The binder covers a patch of a response regulator where one helix and its neighboring loops meet. Valine, proline and leucine give this surface a nonpolar center, bordered by charged side chains and exposed backbone.

Target sequence: MEFGHVGRVVVADDEPVVRRGLRTSVESTGEFHVVAEAADGHEAVEAVRTHLPDILLLDIHMPRMSGPEATAALRSPDSGAVVHIVVTTGVGLDADVEQALALGADAFLPKGAPREEVLAALRAVQEGDAALSPQVLRHVLDALGTPAAAQRRQARERLDVLSAREAEVLGLVAEGLTNREIGERLQLAQEEVKDRIGLMLAELDAANRLQLALLAHTAAGPEAEGAPQ

Starting binder sequence: SEKMEEMIDFAEEITDGLIEKNDELYDNGIDDIDYLFGKMNQYLNYFKNYFDIDDPYVDEDDKEFYEGLYEYLKGLIKYLFAQR

A model of the two together, with the target as the first chain:
Amino acid sequence: MEFGHVGRVVVADDEPVVRRGLRTSVESTGEFHVVAEAADGHEAVEAVRTHLPDILLLDIHMPRMSGPEATAALRSPDSGAVVHIVVTTGVGLDADVEQALALGADAFLPKGAPREEVLAALRAVQEGDAALSPQVLRHVLDALGTPAAAQRRQARERLDVLSAREAEVLGLVAEGLTNREIGERLQLAQEEVKDRIGLMLAELDAANRLQLALLAHTAAGPEAEGAPQ
Amino acid sequence: SEKMEEMIDFAEEITDGLIEKNDELYDNGIDDIDYLFGKMNQYLNYFKNYFDIDDPYVDEDDKEFYEGLYEYLKGLIKYLFAQR
């Protein structure tokens, strides 16, 4: 009988230095264990199928099969894989970030990120929890750029289908609150918050919690601060 | 010590990785020394995470090792590029 679950991680990156650095960060507290390493996207997909990890840390650029291509393979309806995908990125790869996000990556992590950021990302995706660090969310928002007015309008129209309570939950998801914190704020059980988020994913045709948060941020847009005039 | 041996081992892996990247650039006819410096900095970030170099209470010998490694790798990149 388990007395605690050690998160099982596959690290996929074509550079041995990166795999070594990530393994150390991942394993630094005993919460997670690297069960396999992969040097390209094909090996990554095979490692997931073989080891059934909880999380795949996936380099966005790899030979033979890129991070987005591996994400697509693992998210295919026929794949059967149930794994959280955290994509590691270099600075300024906006098109690849958009593609990986659209294909269902659960989180993004800049290469060389401090150990604390690596662990925070792993905890957030494993719990299905909105505790995406502000750094991770900011990284993705920066890569995506400022939404156009038409995109803001479309996002607002998509959100019009939500009930007032669903809109409250979504707003707190966008603020980065955990399901426990949302439950405390709205006086709901943590599991009820989780269930409501799941229903919103289906309703909004969003692949994951990250996409929900980004949709809410897009819909909110920049607000004019109240200037006394 | 075991930590010093590990730092030397990781430094050797970084060195080998940079040499491999230089060989790839050379084989493809690419003269981009800034790419190699970028890779050096990325690898050194992993080294710093691995050994807590940026911790305010880091062992001074470990910090000195890192600083020597940084200067060594800069010299190595310049040397490798000069051999073209």
């Amino acid at each position: 009988m388990e007395f605690g679950h050690v998160g099982r991680v596959v690290v996929a990156d074509d550079e041995p230095v990166v795999r070594r650095g990530l393994r150390t960060s991942v394993e630094s507290t005993g919460e997670f264990h690297v069960v396999a390493e992969a040097a390209d996207g094909h090996e990554a997909v095979e490692a997931v199928r073989t080891h059934l990890p909880d999380i795949l840390l996936l380099d966005i650029h790899m030979p033979r099969m890129s991070g987005p291509e591996a994400t697509a393979a693992l998210r295919s309806p026929d794949s059967g894989a149930v794994v959280h995908i955290v994509v590691t990125t270099g600075v300024g790869l906006d098109a690849d970030v958009e593609q990986a996000l659209a294909l269902g990556a659960d989180a993004f992590l800049p290469k060389g990120a401090p150990r604390e950021e690596v662990l925070a990302a792993l905890r957030a995706v494993q719990e299905g929890d909105a505790a995406l660090s502000p750094q991770v969310l900011r990284h993705v928002l920066d890569a995506l750029g400022t939404p156009a007015a038409a995109q803001r309008r479309q996002a607002r129209e998509r959100l019009d289908v939500l009930s007032a309570r669903e809109a409250e939950v979504l707003g707190l998801v966008a603020e980065g609150l955990t399901n426990r914190e949302i439950g405390e704020r709205l006086q709901l059980a943590q599991e009820e918050v989780k269930d409501r988020i799941g229903l919103m994913l289906a309703e909004l045709d969003a692949a994951n919690r990250l996409q929900l948060a980004l949709l809410a941020h897009t819909a909110a847009g920049p607000e004019a601060e109240g200037a006394p005039q | 010590s075991e930590k010093m041996e590990e730092m030397i081992d990781f430094a050797e892996e970084i060195t080998d990785g940079l040499i491999e990247k230089n060989d790839e650039l050379y084989d493809n006819g690419i003269d981009d020394i800034d790419y190699l410096f970028g890779k050096m900095n990325q690898y050194l970030n992993y080294f710093k995470n691995y050994f807590d170099i940026d911790d305010p209470y880091v062992d001074e010998d470990d910090k000195e090792f890192y600083e020597g490694l940084y200067e060594y790798l800069k010299g190595l990149i310049k040397y490798l590029f000069a051999q073209r």

The 84-residue minibinder faces the patch with its first two helices. Each mutant is compared with the reference, the best design so far, and all substitutions are in the binder. Every structure and binding outcome here is computed, and none is measured experimentally.

## Mutant 1: position 43

Tyr43 to Lys scores below the starting design. The tyrosine, on helix 2, hydrogen-bonds to target Glu15 and rests against target Val17. Lysine might be expected to pair with the glutamate, but it cannot supply the ring's flat surface. That explanation is tentative, since the mutant is not reliably placed on the target.

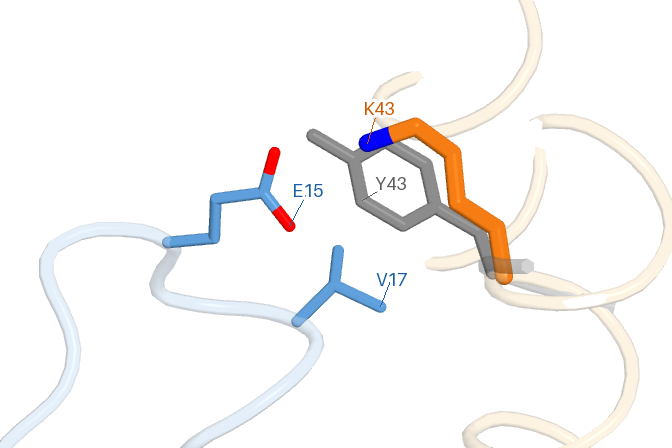
Binder Tyr43 to Lys, with the old side chain in gray, the new in orange, and target Glu15 and Val17 in blue. Dashes in these pictures mark polar contacts in a single prediction; the text follows the consensus of the predictions, so the two can differ.

## Mutant 2: position 10

Phe10 to Met is disfavored by the calculation. From helix 1, the phenylalanine lies against target Val17 and Arg20. Flexible methionine may cover them less well, although the modelled complex is too uncertain to show this.

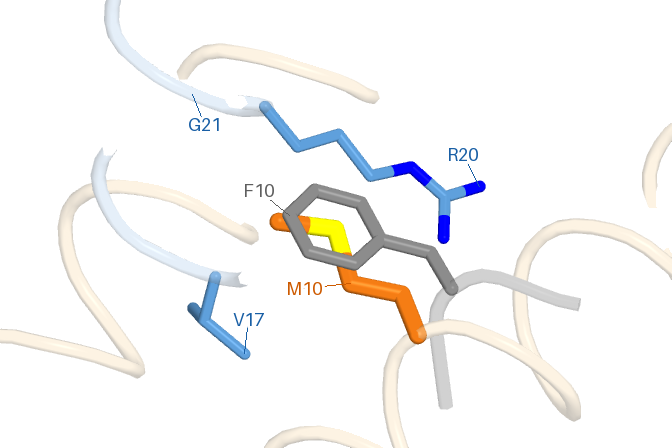
Binder Phe10 to Met, with target Val17, Arg20 and Gly21.

## Mutant 3: position 13

Glu13 to Trp is predicted to destabilize the complex. This helix 1 glutamate touches target Pro16 and Val17 and forms a salt bridge with target Arg20. Tryptophan removes the charge and may be too bulky, but its placement remains unresolved.

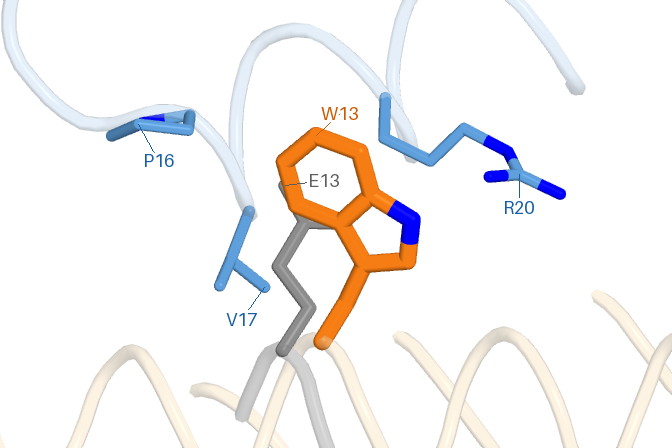
Binder Glu13 to Trp, with target Pro16, Val17 and Arg20.

## Mutant 4: positions 41 and 50

Asn41 to Asp with Tyr50 to Glu scores far above the reference, and both helix 2 substitutions are kept. Position 41 makes no lasting target contact in either form. Tyr50 leans on target Arg20 and Thr24, whereas Glu50 forms a salt bridge with the arginine and a hydrogen bond with the threonine. These polar bonds are a plausible source of the gain, though the substitutions are not separated here.

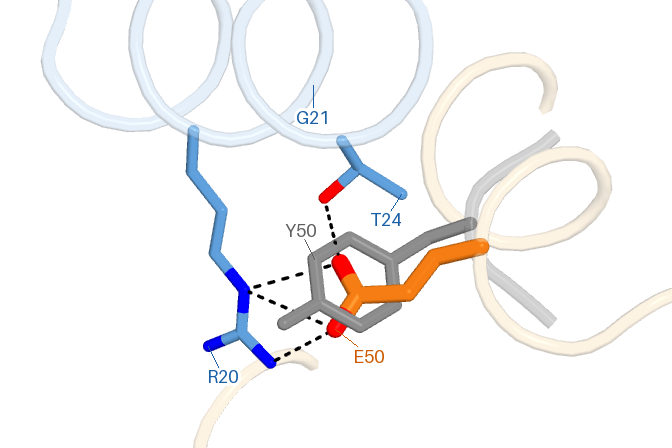
Binder Tyr50 to Glu, with target Arg20, Gly21 and Thr24.

## Mutant 5: position 70

Tyr70 to Lys is favored by the calculation and joins the reference. Neither side chain, on helix 3, steadily touches the target. Binder Asn49 gains contact with target Arg115, but nothing at the substituted site explains the result.

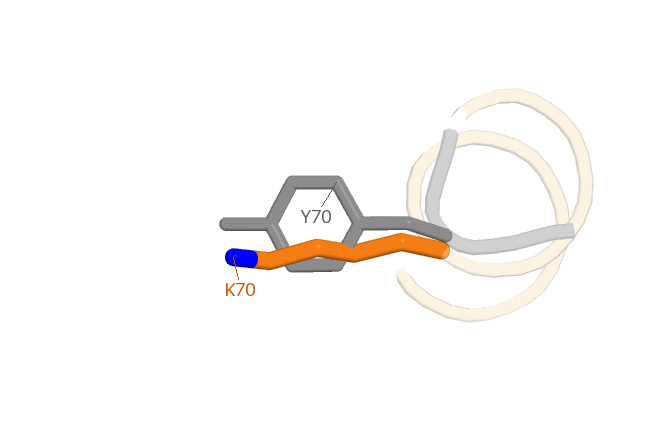
Binder Tyr70 to Lys, with no target residue near enough to draw.

## Mutant 6: position 45

Asn45 to His scores far below the reference. Both side chains sit on helix 2 against target Gly112, so the contacts leave the drop unexplained. The larger ring may fit poorly beside the loop's backbone.

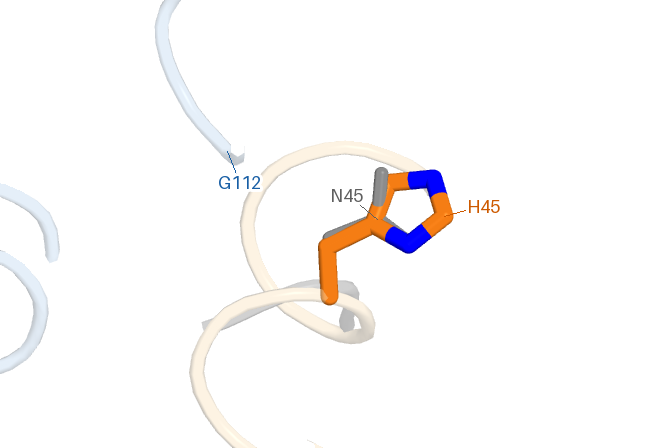
Binder Asn45 to His, with target Gly112.

## Mutant 7: position 50

Glu50 to Phe is predicted to destabilize the complex greatly. Phenylalanine still touches target Thr24 but can neither hydrogen-bond to it nor pair with target Arg20. Nonpolar contact appears a poor replacement for the carboxylate's bonds.

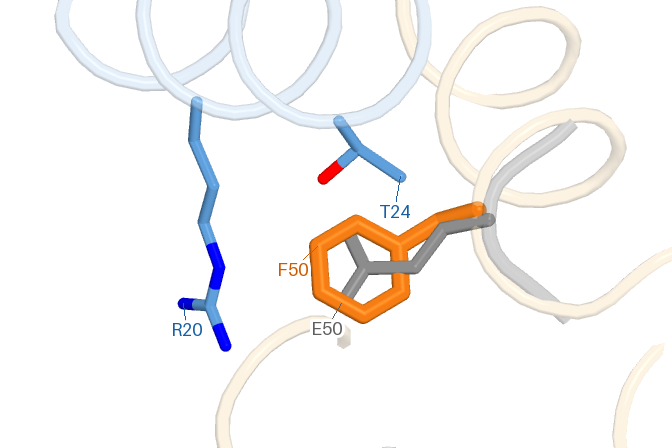
Binder Glu50 to Phe, with target Arg20 and Thr24.

## Mutant 8: positions 46 and 52

Tyr46 to Met with Asp52 to Ile is strongly disfavored by the calculation. Tyr46, on helix 2, spans target Val18, Gly21, Leu22, Lys111 and Gly112, hydrogen-bonding to the backbone of the last. Methionine no longer reaches target Leu22 or Gly112. In the following binder loop, isoleucine gives up Asp52's salt bridge to target Arg115. Either loss could account for the outcome.

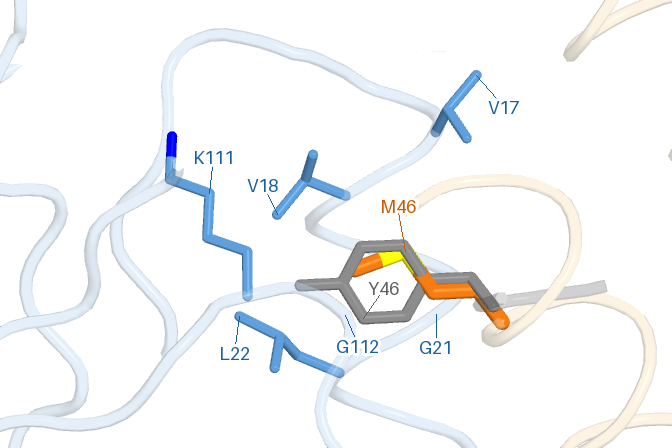
Binder Tyr46 to Met, with target Val18, Gly21, Leu22, Lys111 and Gly112.

## Mutant 9: position 13

With Glu13 to Pro, the design scores far below the reference. Proline only grazes target Val17, losing the contact with target Pro16 and the salt bridge to target Arg20. Lacking a backbone amide hydrogen, it probably also distorts helix 1.

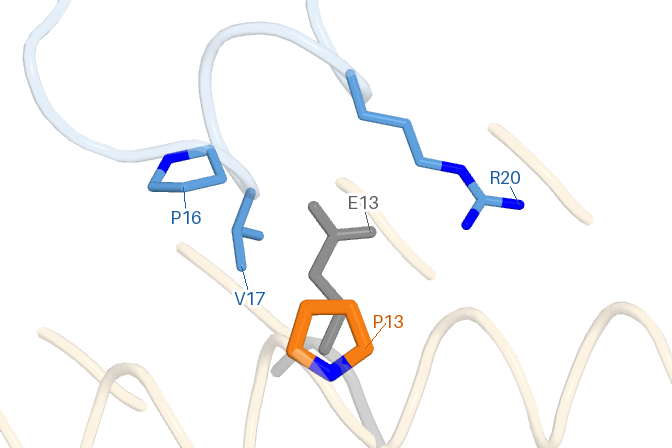
Binder Glu13 to Pro, with target Pro16, Val17 and Arg20.

## Mutant 10: position 51

Phe51 to Asp is predicted to destabilize the complex severely. Phe51, at the end of helix 2, only brushes target Arg20, and the mutant yields no dependable bound structure. The ring may support the binder's own fold, a role that suits a small charged residue poorly.

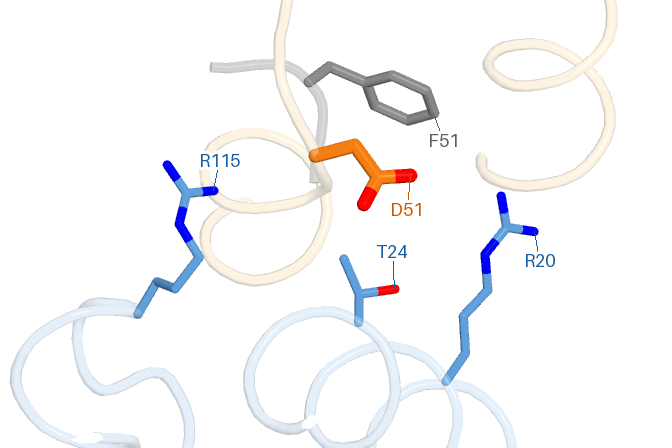
Binder Phe51 to Asp, overlaid on the reference's pose, with target Arg20, Thr24 and Arg115.

## Mutant 11: positions 13 and 42

Glu13 to Leu with Gln42 to Ile scores above the reference and replaces it. Leucine trades a salt bridge for nonpolar contact across target Pro16, Val17 and Arg20, while binder Glu6 picks up a salt bridge to that arginine. Ile42, on helix 2, lies against target Lys111 as the glutamine does. Burial of nonpolar surface may help at either site.

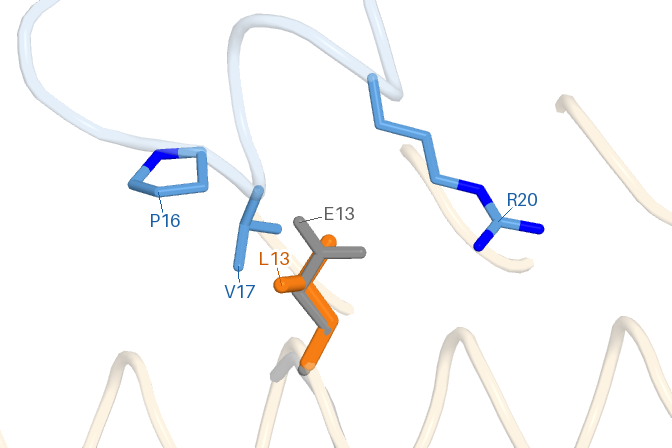
Binder Glu13 to Leu, with target Pro16, Val17 and Arg20.

## Mutant 12: position 42

Ile42 to Glu is disfavored by the calculation. Contact with target Lys111 persists, but the new carboxylate lies near target Glu15. Repulsion between the acids probably outweighs any attraction to the lysine.

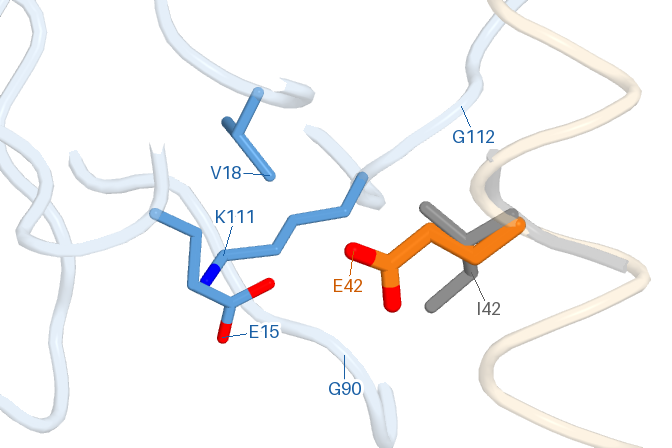
Binder Ile42 to Glu, with target Glu15, Val18 and Lys111.

## Mutant 13: positions 13 and 50

Leu13 to Glu with Glu50 to Tyr, restoring two starting residues, scores far below the reference. Position 13 loses contact with target Pro16, and position 50 its polar bonds to target Arg20 and Thr24. The arginine now pairs with binder Asp9 and Glu13 instead of Glu6 and Glu50, suggesting that salt bridges to it are not sufficient by themselves.

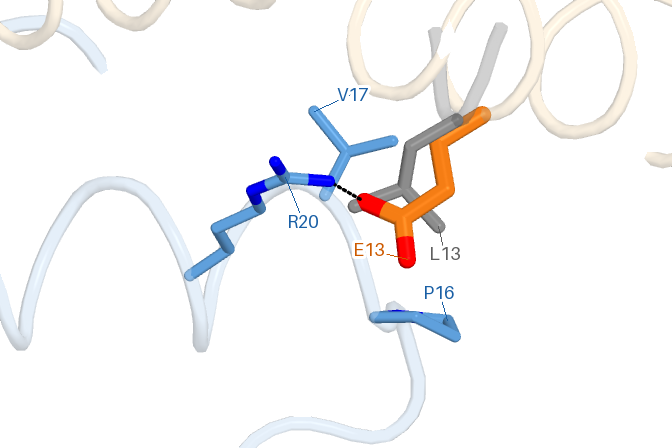
Binder Leu13 to Glu, with target Pro16, Val17 and Arg20.

## Mutant 14: positions 6 and 39

Glu6 to Trp with Lys39 to Ser is predicted to destabilize the complex. Each removes a salt bridge, from helix 1 to target Arg20 and from helix 2 to target Glu15, respectively. Tryptophan merely skims the arginine, and serine hardly reaches target Val91. Removing the positive charge near target Lys111 apparently does not compensate, though neither substitution can be singled out.

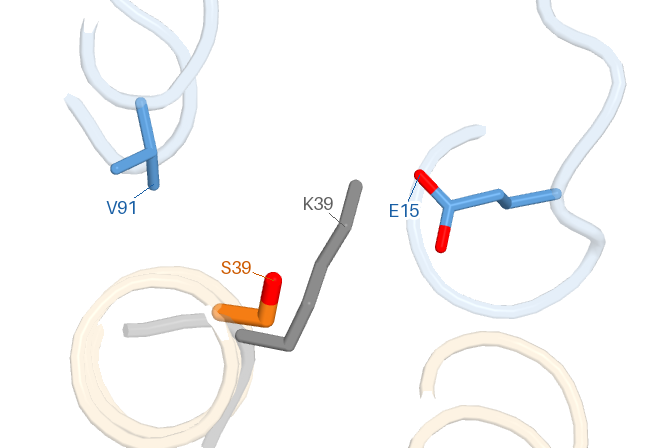
Binder Lys39 to Ser, with target Glu15 and Val91.

## Mutant 15: position 64

Glu64 to Lys scores about level with the reference and is not retained. This helix 3 site has no persistent target contact with either charge, consistent with its tolerance of the reversal.

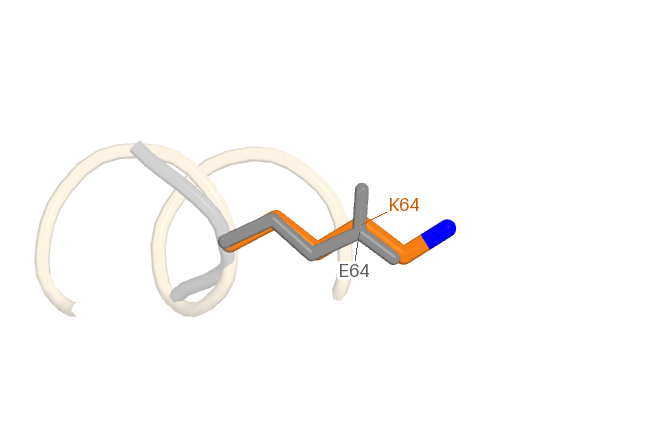
Binder Glu64 to Lys, with no target residue near enough to draw.

## Mutant 16: position 10

Phe10 to Gly scores below the reference. Without the ring, the position loses target Val17 and scarcely meets target Arg20, and binder Glu50 loses its hydrogen bond to target Thr24. Glycine may also loosen the helix.

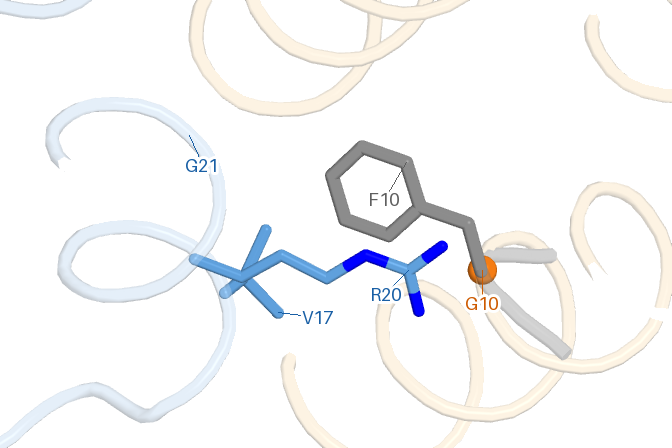
Binder Phe10 to Gly, with target Val17, Arg20 and Gly21.

## Mutant 17: position 50

Glu50 to His is a substitution that the calculation strongly disfavors. Histidine keeps the hydrogen bond to target Thr24, but target Arg20 loses its salt bridges to both this position and binder Glu6. Taken with phenylalanine and tyrosine, this points to negative charge as the important property.

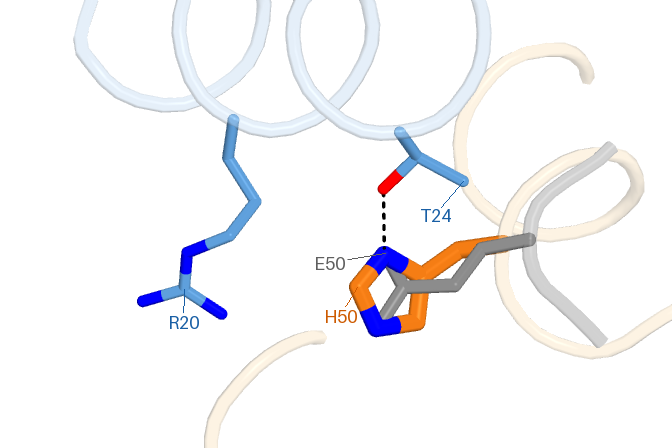
Binder Glu50 to His, with target Arg20 and Thr24.

## What the predictions favor

Mutant 11 is the best design overall and scores far above the start. It carries Glu13 to Leu, Asn41 to Asp, Gln42 to Ile, Tyr50 to Glu and Tyr70 to Lys.

Final binder sequence: SEKMEEMIDFAELITDGLIEKNDELYDNGIDDIDYLFGKMDIYLNYFKNEFDIDDPYVDEDDKEFYEGLKEYLKGLIKYLFAQR

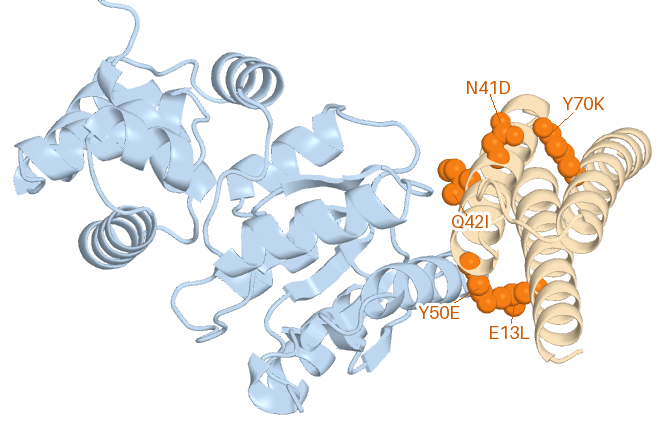
The final complex, with the target in pale blue, the binder in pale orange, and side chains that differ from the start as orange spheres.

The predictions favor aromatic and aliphatic side chains over the center of the patch. Binder Phe10, Leu13 and Ile14 gather around target Val17, while binder Tyr43 and Tyr46 combine ring contact with hydrogen bonds to target Glu15 and the backbone of target Gly112. At the rim, the favored design offers opposite charges: binder Glu50 and Glu6 for target Arg20, binder Asp52 for target Arg115, and binder Lys21 and Lys39 for target Glu15. Of these, Glu50 has the clearest support. Binder Ile42 and the compact amides Asn45 and Asn49 follow the target's loop from Lys111 onward.

The predictions argue against an uncharged ring at binder position 50, an acid at 42, histidine at 45, lysine at 43, and proline or tryptophan at 13. They also favor keeping phenylalanine at 10 and at 51, even though the latter makes little contact with the target.